Engineer: A glutamate on one of the target's strands offers its backbone for pairing with a binder loop. The target is a DUF3168 domain-containing protein from Cyclobacteriaceae, possibly just one domain of it.

Target sequence: MSIEEIIYNVLSESEDLKSIFGDNIHPLTSKKQKLPALMYTIFLTDVNHSKNSKSIMDIYTLRLHIFSEDYKEVIDAVDIIKELLDYKELVDDDNNILIDLIRFISYTDEYEEKPELFNRSIDFSIHKVN

Starting nanobody, numbered sequentially: QVQLQESGGGLVQAGGSLRLSCAASGTTDSLSYAGWYRQAPGKERELVASITSTGRTNYADSVKGRFTISRDNAKNTVYLQMNSLKPEDTAVYYCAVRLRKRVLRLHPRLYWGQGTQVTVSS

Backbone model:
């Protein structure tokens, strides 16, 4: 199961996030979206190797982008995302570890040309042992 | 194991009030998401009110302004205050919760109560 499939499942199954975004939770796209929207990117940031083997741990960055016309909704969404993901381990139904650790890194307001549109990015590191 | 006990249902006259409770036992974990759902005979279960892990509340249009969801974290209990009750509010009411856990599951469990009957007479 790919890191993308795991992250999509975690985000899309959250009742808290659905209460704000409905089904408007998906990978980052340039297509115009209705608001509010939660979009994300996942990129590999670091690969840890043992001298004698393939990678033993991969570190990804998960970047979430919150778009809304309501600033309070953005703040609420950040709090929900931190509660959902920060300092978490993820397992499958058999208790096998899929993600060893998700950790909050930072958040940043993003510039928007429209004065009524708010956009905030929030970053997590994802540690995955191979 | 985790058990949810709903209480506070019953028969009430139109315009009256009831307060439903849902207490979680069998766990040391605190509540995360909590929602109240209802199902009338021959109808699908619908969300009535929810409260997020961070305390944000949401309501169905049909109950907005009349119903209030709240929780008591010390008691692991969720409440639904139902005011100005109407005959169309008659249903079995169910609570559903998630627990705050360090370990996320790929298929997270939503825990359901057995339901409590609310009947509003005209």
């Amino acid at each position: 199961m790919s890191i993308e499939e795991i992250i999509y499942n975690v985000l899309s199954e959250s009742e808290d996030l659905k209460s704000i975004f409905g089904d408007n939770i998906h990978p980052l796209t340039s297509k115009k979206q209705k608001l509010p929207a939660l979009m994300y990117t996942i990129f590999l940031t670091d690969v840890n190797h043992s001298k004698n083997s393939k990678s033993i741990m991969d570190i990804y960055t998960l970047r979430l982008h919150i778009f809304s016309e309501d600033y309070k909704e953005v703040i609420d969404a950040v709090d929900i995302i931190k509660e959902l993901l920060d300092y978490k381990e993820l397992v499958d139904d058999d208790n096998n570890i899929l993600i060893d650790l998700i950790r909050f890194i930072s958040y940043t307001d993003e510039y928007e040309e429209k004065p009524e549109l708010f956009n905030r990015s929030i970053d997590f590191s994802i540690h995955k042992v191979n | 194991q985790v058990q949810l006990q709903e209480s506070g249902g019953g028969l009430v006259q139109a315009g009256g009030s009831l307060r439903l409770s849902c207490a979680a036992s069998g766990t040391t974990d605190s509540l995360s998401y909590a929602g109240w759902y209802r199902q009338a005979p021959g109808k699908e279960r619908e969300l009535v009110a929810s409260i997020t892990s961070t305390g944000r509340t949401n309501y169905a249009d049909s109950v907005k302004g009349r119903f209030t969801i709240s929780r008591d974290n010390a008691k692991n209990t969720v409440y639904l205050q139902m005011n100005s009750l109407k005959p169309e509010d008659t249903a079995v009411y169910y609570c559903a919760v998630r627990l705050r856990k360090r370990v996320l599951r790929l298929h997270p469990r939503l825990y359901w109560g057995q339901g409590t009957q609310v009947t509003v007479s005209s």

How do they meet?

Analyst: That glutamate is E89. The nanobody's CDR3 runs alongside it and target V91, while CDR1 and CDR2 face acidic helices. All structures and outcomes here are computed, so each verdict reflects a predicted interface and no binding experiment. The starting nanobody is our first reference.

Engineer: What does L104F/L106R/L110D in CDR3 do?

Analyst: It ranks far lower, and the model cannot place it reliably. In the reference, binder L104 lies against target K88 and L90, and L106 against M1, N9 and L98. Both also pair with the target's backbone, while L110 only grazes E15. Added bulk and charge plausibly disrupt this largely nonpolar fit.

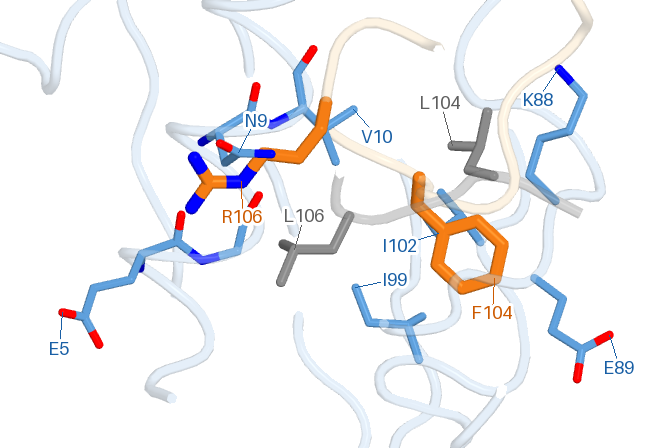
L104F and L106R, overlaid on the reference pose near target N9, V10, K88 and E89, with old side chains gray, new ones orange and target residues blue. Each close-up shows one of several predicted models, with close polar atoms joined by dashes; the description keeps to bonds found in a majority of the models.

Engineer: And S53Q/L104Y/L106D?

Analyst: It underperforms badly in silico, with no dependable pose. Binder S53 in CDR2 normally hydrogen-bonds to target D16, and glutamine may be too long for that. Aspartate at 106 would also bring charge to a greasy patch near target D92 and D93.

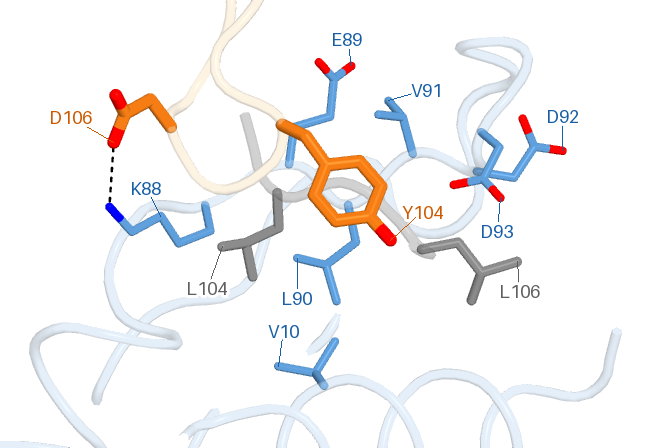
L104Y and L106D near target K88, E89, L90, V91 and D92.

Engineer: How about R56V/R102Y/R105F?

Analyst: It is expected to reduce affinity sharply, and its placement is uncertain. Valine cannot make the salt bridges from binder R56 to target E73 and D76. The reference's R102 rests on target Y87, and R105 hydrogen-bonds to N95 and the backbone of D92 and D93. Removing these arginines probably costs charge complementarity with an acidic surface.

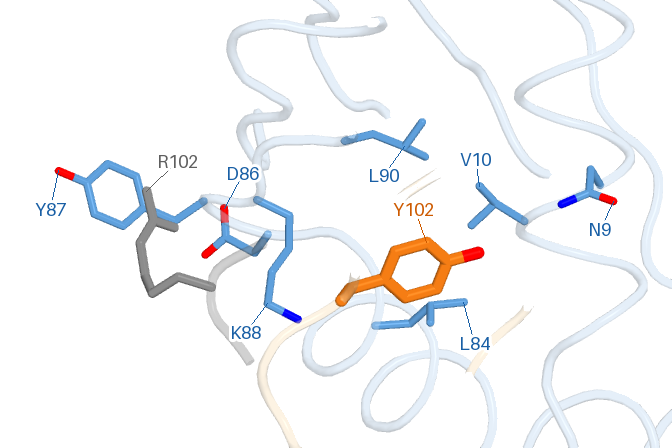
R102Y, overlaid on the reference pose near target D86, Y87 and K88.

Engineer: What happens with R56Y/L104G/L106P?

Analyst: It ranks much worse, without a credible pose. Tyrosine lacks the charge of R56, glycine removes the side chain beside target L90, and proline has no backbone NH to donate in strand pairing. Any of these could be responsible.

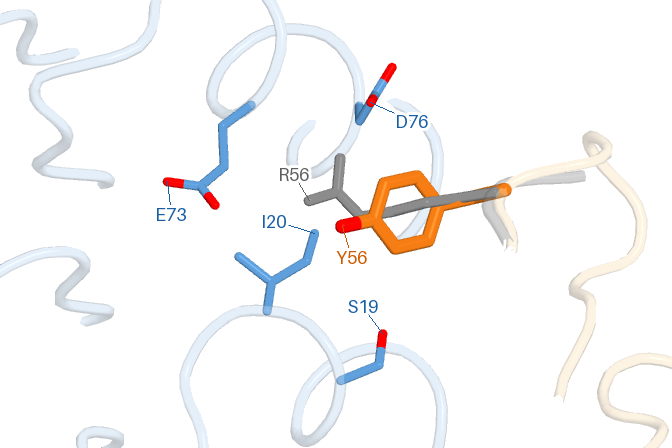
R56Y, overlaid on the reference pose near target I20, E73 and D76.

Engineer: And Y33K/T54F/L104M?

Analyst: The modelled interface deteriorates greatly. In CDR1, lysine adds a salt bridge to target E15, which the tyrosine simply leaned on. F54 extends its contacts to E83, and M104 reaches L84 while staying paired. However, binder T52 leaves I80, S53 loses its backbone hydrogen bond to D16, and R56 loses its bridge to E73. The gains seem to come at the price of displacing CDR2.

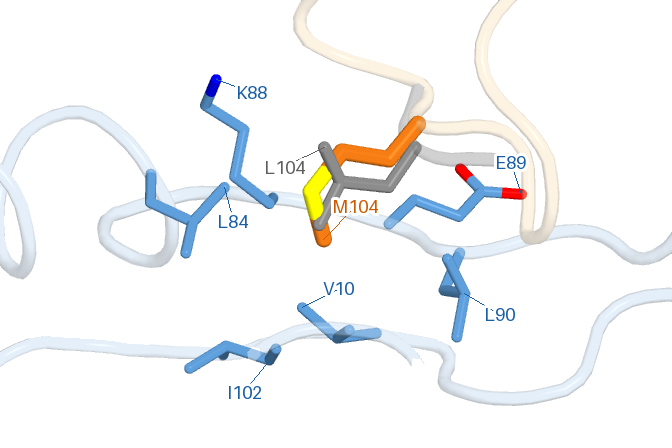
L104M among target L84, K88, E89 and L90.

Engineer: What about R98Q/R100L/L106Y?

Analyst: It ranks higher and becomes the reference. The binder gives up salt bridges to target E15 and E83, but Q98 hydrogen-bonds to the backbone of E13 and E15, and L100 stays against E83. Y106 preserves the leucine's bonds to N9 and V91, though not its contact with L98. Binder S53 gains a hydrogen bond to E83, while T54 leaves I80. Exposed salt bridges often contribute little, which may make these replaceable, but no substitution can be credited individually.

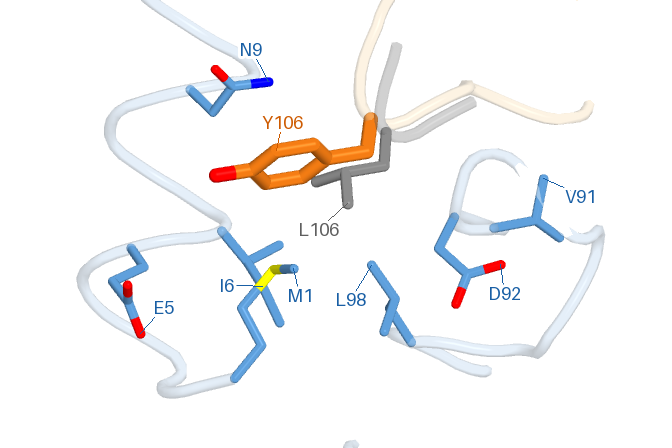
L106Y beside target M1, N9, V91 and L98.

Engineer: From there, what does L100V/K101N/L104Y do?

Analyst: Predicted affinity falls steeply. V100 still meets target E83, and N101 keeps the backbone hydrogen bond to K88. Y104 stays paired but trades side-chain contact with K88 for V10 and L84. Farther along, binder Y106 bonds to N9 through its side chain instead of its backbone, and H107 loses its hydrogen bond to D93. The larger ring may be shifting the loop.

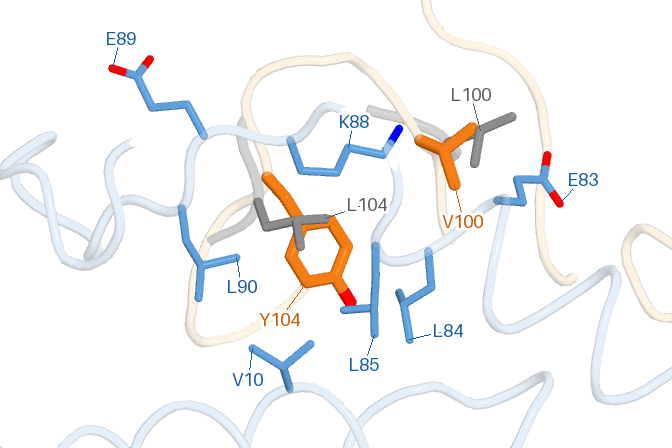
L104Y and L100V near target V10, E83, L84, K88 and L90.

Engineer: How does S32R/Y33G/L100D fare?

Analyst: It ranks lower. Binder S32 hardly reaches target D16, whereas R32 contacts L84 but sits near the like-charged K88. D100 bridges to K88 but crowds the acidic E83. G33 gains a backbone hydrogen bond to D16 and loses the ring that covered E15 and D16. Repulsion and lost packing probably outweigh the new bonds.

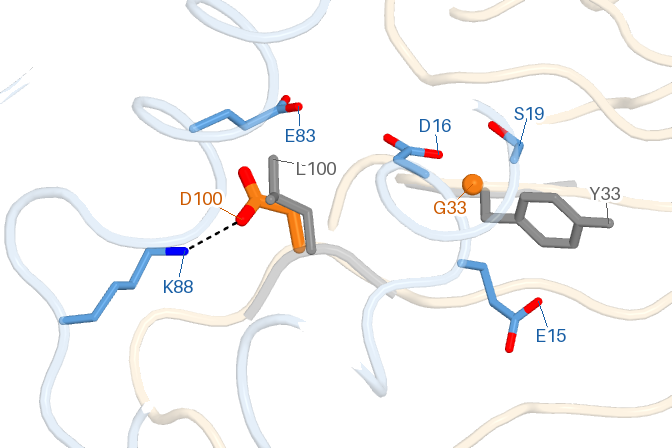
Y33G and L100D near target E15, D16, E83 and K88.

Engineer: And T54I/R102Y/L104I?

Analyst: It underperforms in silico. I54 adds target D76 and I80 to the threonine's contact with D79, and Y102 spreads from Y87 onto K88 and E89. I104 keeps the leucine's partners, and the backbone pairing survives. These contacts don't explain the decline.

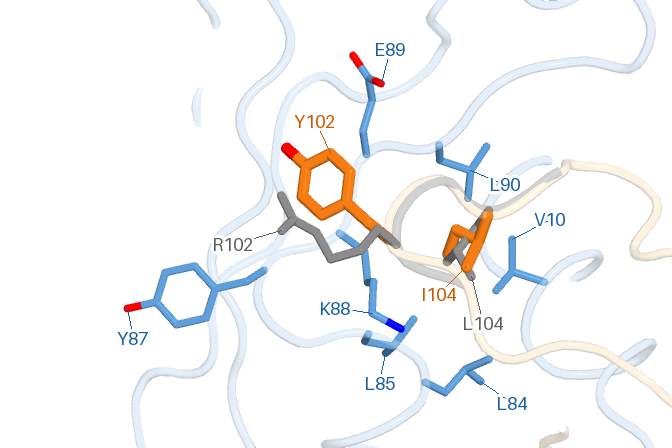
L104I and R102Y near target Y87, K88, E89 and L90.

Engineer: What comes of S53V/T54V/V103T?

Analyst: The modelled interface improves, so this is now the reference. V53 gives up the serine's side-chain hydrogen bonds, keeps the backbone bond to target D16, and nestles against D16, I80 and E83. V54 covers D76 and I80 as well as D79. T103 retains the contact with V91 and adds a hydrogen bond to E89. Compact nonpolar groups plausibly suit the patch around I80. Yet I54 reached the same residues in a poorer design, so the credit belongs to the combination.

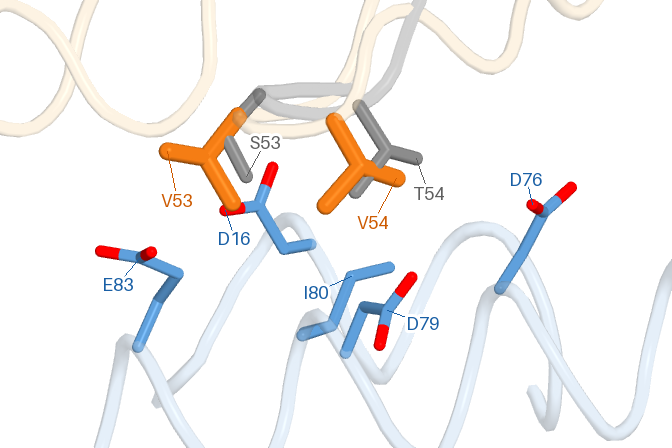
S53V and T54V against target D16, D76, D79, I80 and E83.

Engineer: What about S32T/Y33R/R56L?

Analyst: It ranks far worse, and no trustworthy pose emerges. Binder position 32 had little contact to lose, but the ring over target E15 and D16 is gone, as is the charge facing E73 and D76. Leucine could suit neighbouring I20, but it cannot form salt bridges.

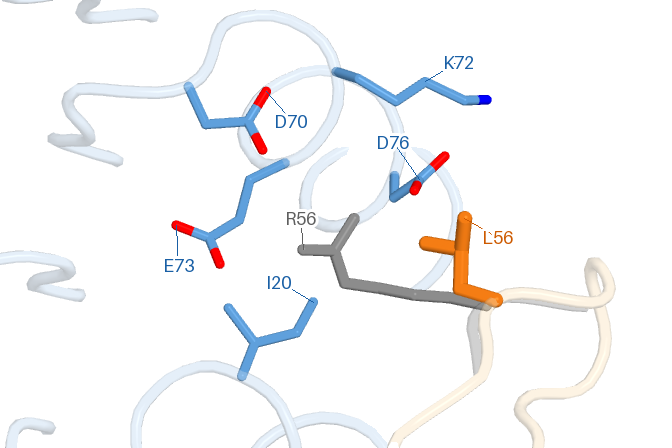
R56L, overlaid on the reference pose near target I20, E73 and D76.

Engineer: And Y33W/R102K/Y106L?

Analyst: It ranks about level, and the reference stays. W33 covers target E15 and D16 as tyrosine does, adding a hydrogen bond to S19. K102 only brushes the strand, losing the arginine's bonds to Y87 and E89. L106 stays paired with V91 and picks up D92 and L98, but drops the backbone bond to N9. Either these conservative changes are each tolerated, or their effects cancel.

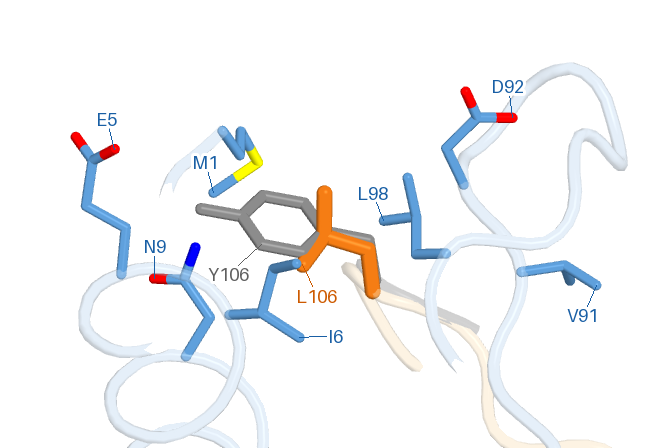
Y106L beside target M1, N9, V91, D92 and L98.

Engineer: How does T52H/R102W/T103L compare?

Analyst: It is expected to reduce affinity substantially. H52 keeps the threonine's contacts with target D16 and I80 and adds hydrogen bonds to S19 and the D16 backbone. But W102 leaves Y87, L103 scarcely meets V91, and both lose their bonds to E89. Binder K101 and L104 also lose backbone bonds to K88 and E89. This suggests that CDR3 peels away from the strand.

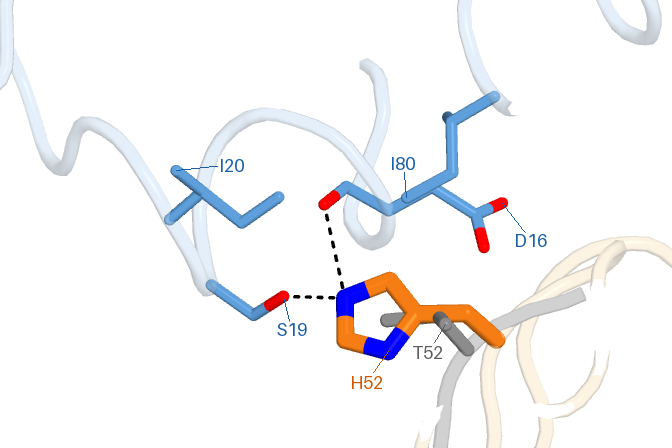
T52H near target D16, S19, I20 and I80.

Engineer: What does Y33N/H107T/P108Y give?

Analyst: It underperforms by a wide margin, with the binding position unresolved. In the reference, binder H107 hydrogen-bonds to target D93 and P108 rests against E13. Threonine may fall short of D93, losing proline may loosen the loop, and asparagine offers E15 and D16 less cover than a ring.

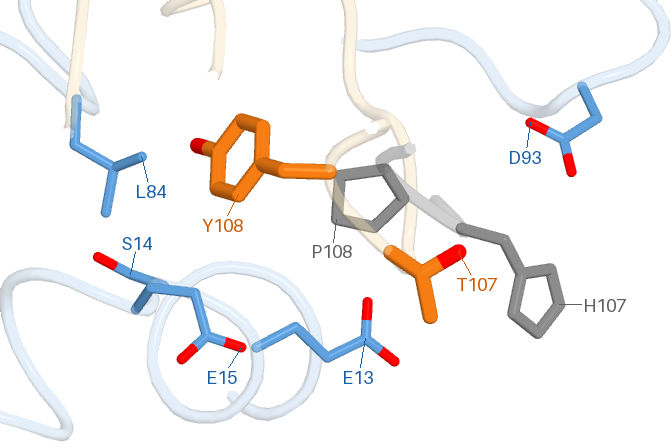
P108Y and H107T near target E13, E15 and D93.

Engineer: And S32N/L100M/R102Y?

Analyst: It ranks worse. N32 remains marginal to target D16, and M100 makes only slight contact with E83, where leucine sat closely. Y102 loses the arginine's bonds to Y87 and E89. Binder R105 gains a hydrogen bond to the D92 backbone, apparently too little to compensate.

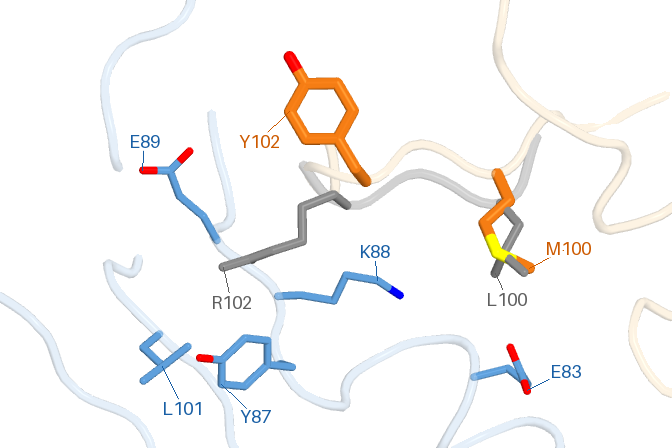
R102Y and L100M near target E83, Y87, K88 and E89.

Engineer: Which design comes out best overall?

Analyst: The one carrying R98Q/R100L/L106Y and S53V/T54V/V103T. It ranks far higher than the start, with a confidently predicted interface.

Its sequence: QVQLQESGGGLVQAGGSLRLSCAASGTTDSLSYAGWYRQAPGKERELVASITVVGRTNYADSVKGRFTISRDNAKNTVYLQMNSLKPEDTAVYYCAVQLLKRTLRYHPRLYWGQGTQVTVSS

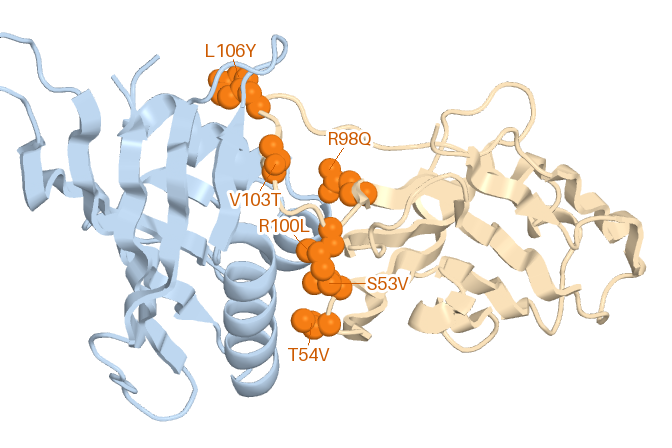
The final complex, with the target pale blue, the binder pale orange and side chains that differ from the start as orange spheres.

Engineer: So what does this target want from a binder?

Analyst: The predictions favor a CDR3 paired with the backbone of target E89 and V91, though every inference about a single position comes from combined substitutions. Along that loop, they favor a positive residue at binder 102, threonine at 103 beside E89, leucine at 104 against L90, and tyrosine or leucine at 106 near M1 and N9. R105, H107 and P108 are retained in the best design, and neutral Q98 and L100 serve beside target E15 and E83.

Against the helices, they favor an aromatic at binder 33 over E15 and D16, valines at 53 and 54 around I80, and arginine at 56 for E73 and D76.

They argue against replacing L104 or R56, removing the ring at 33, putting an aromatic at 102, or placing charge or proline at 106. New contacts appear to be a poor trade when they loosen the strand pairing or displace CDR2.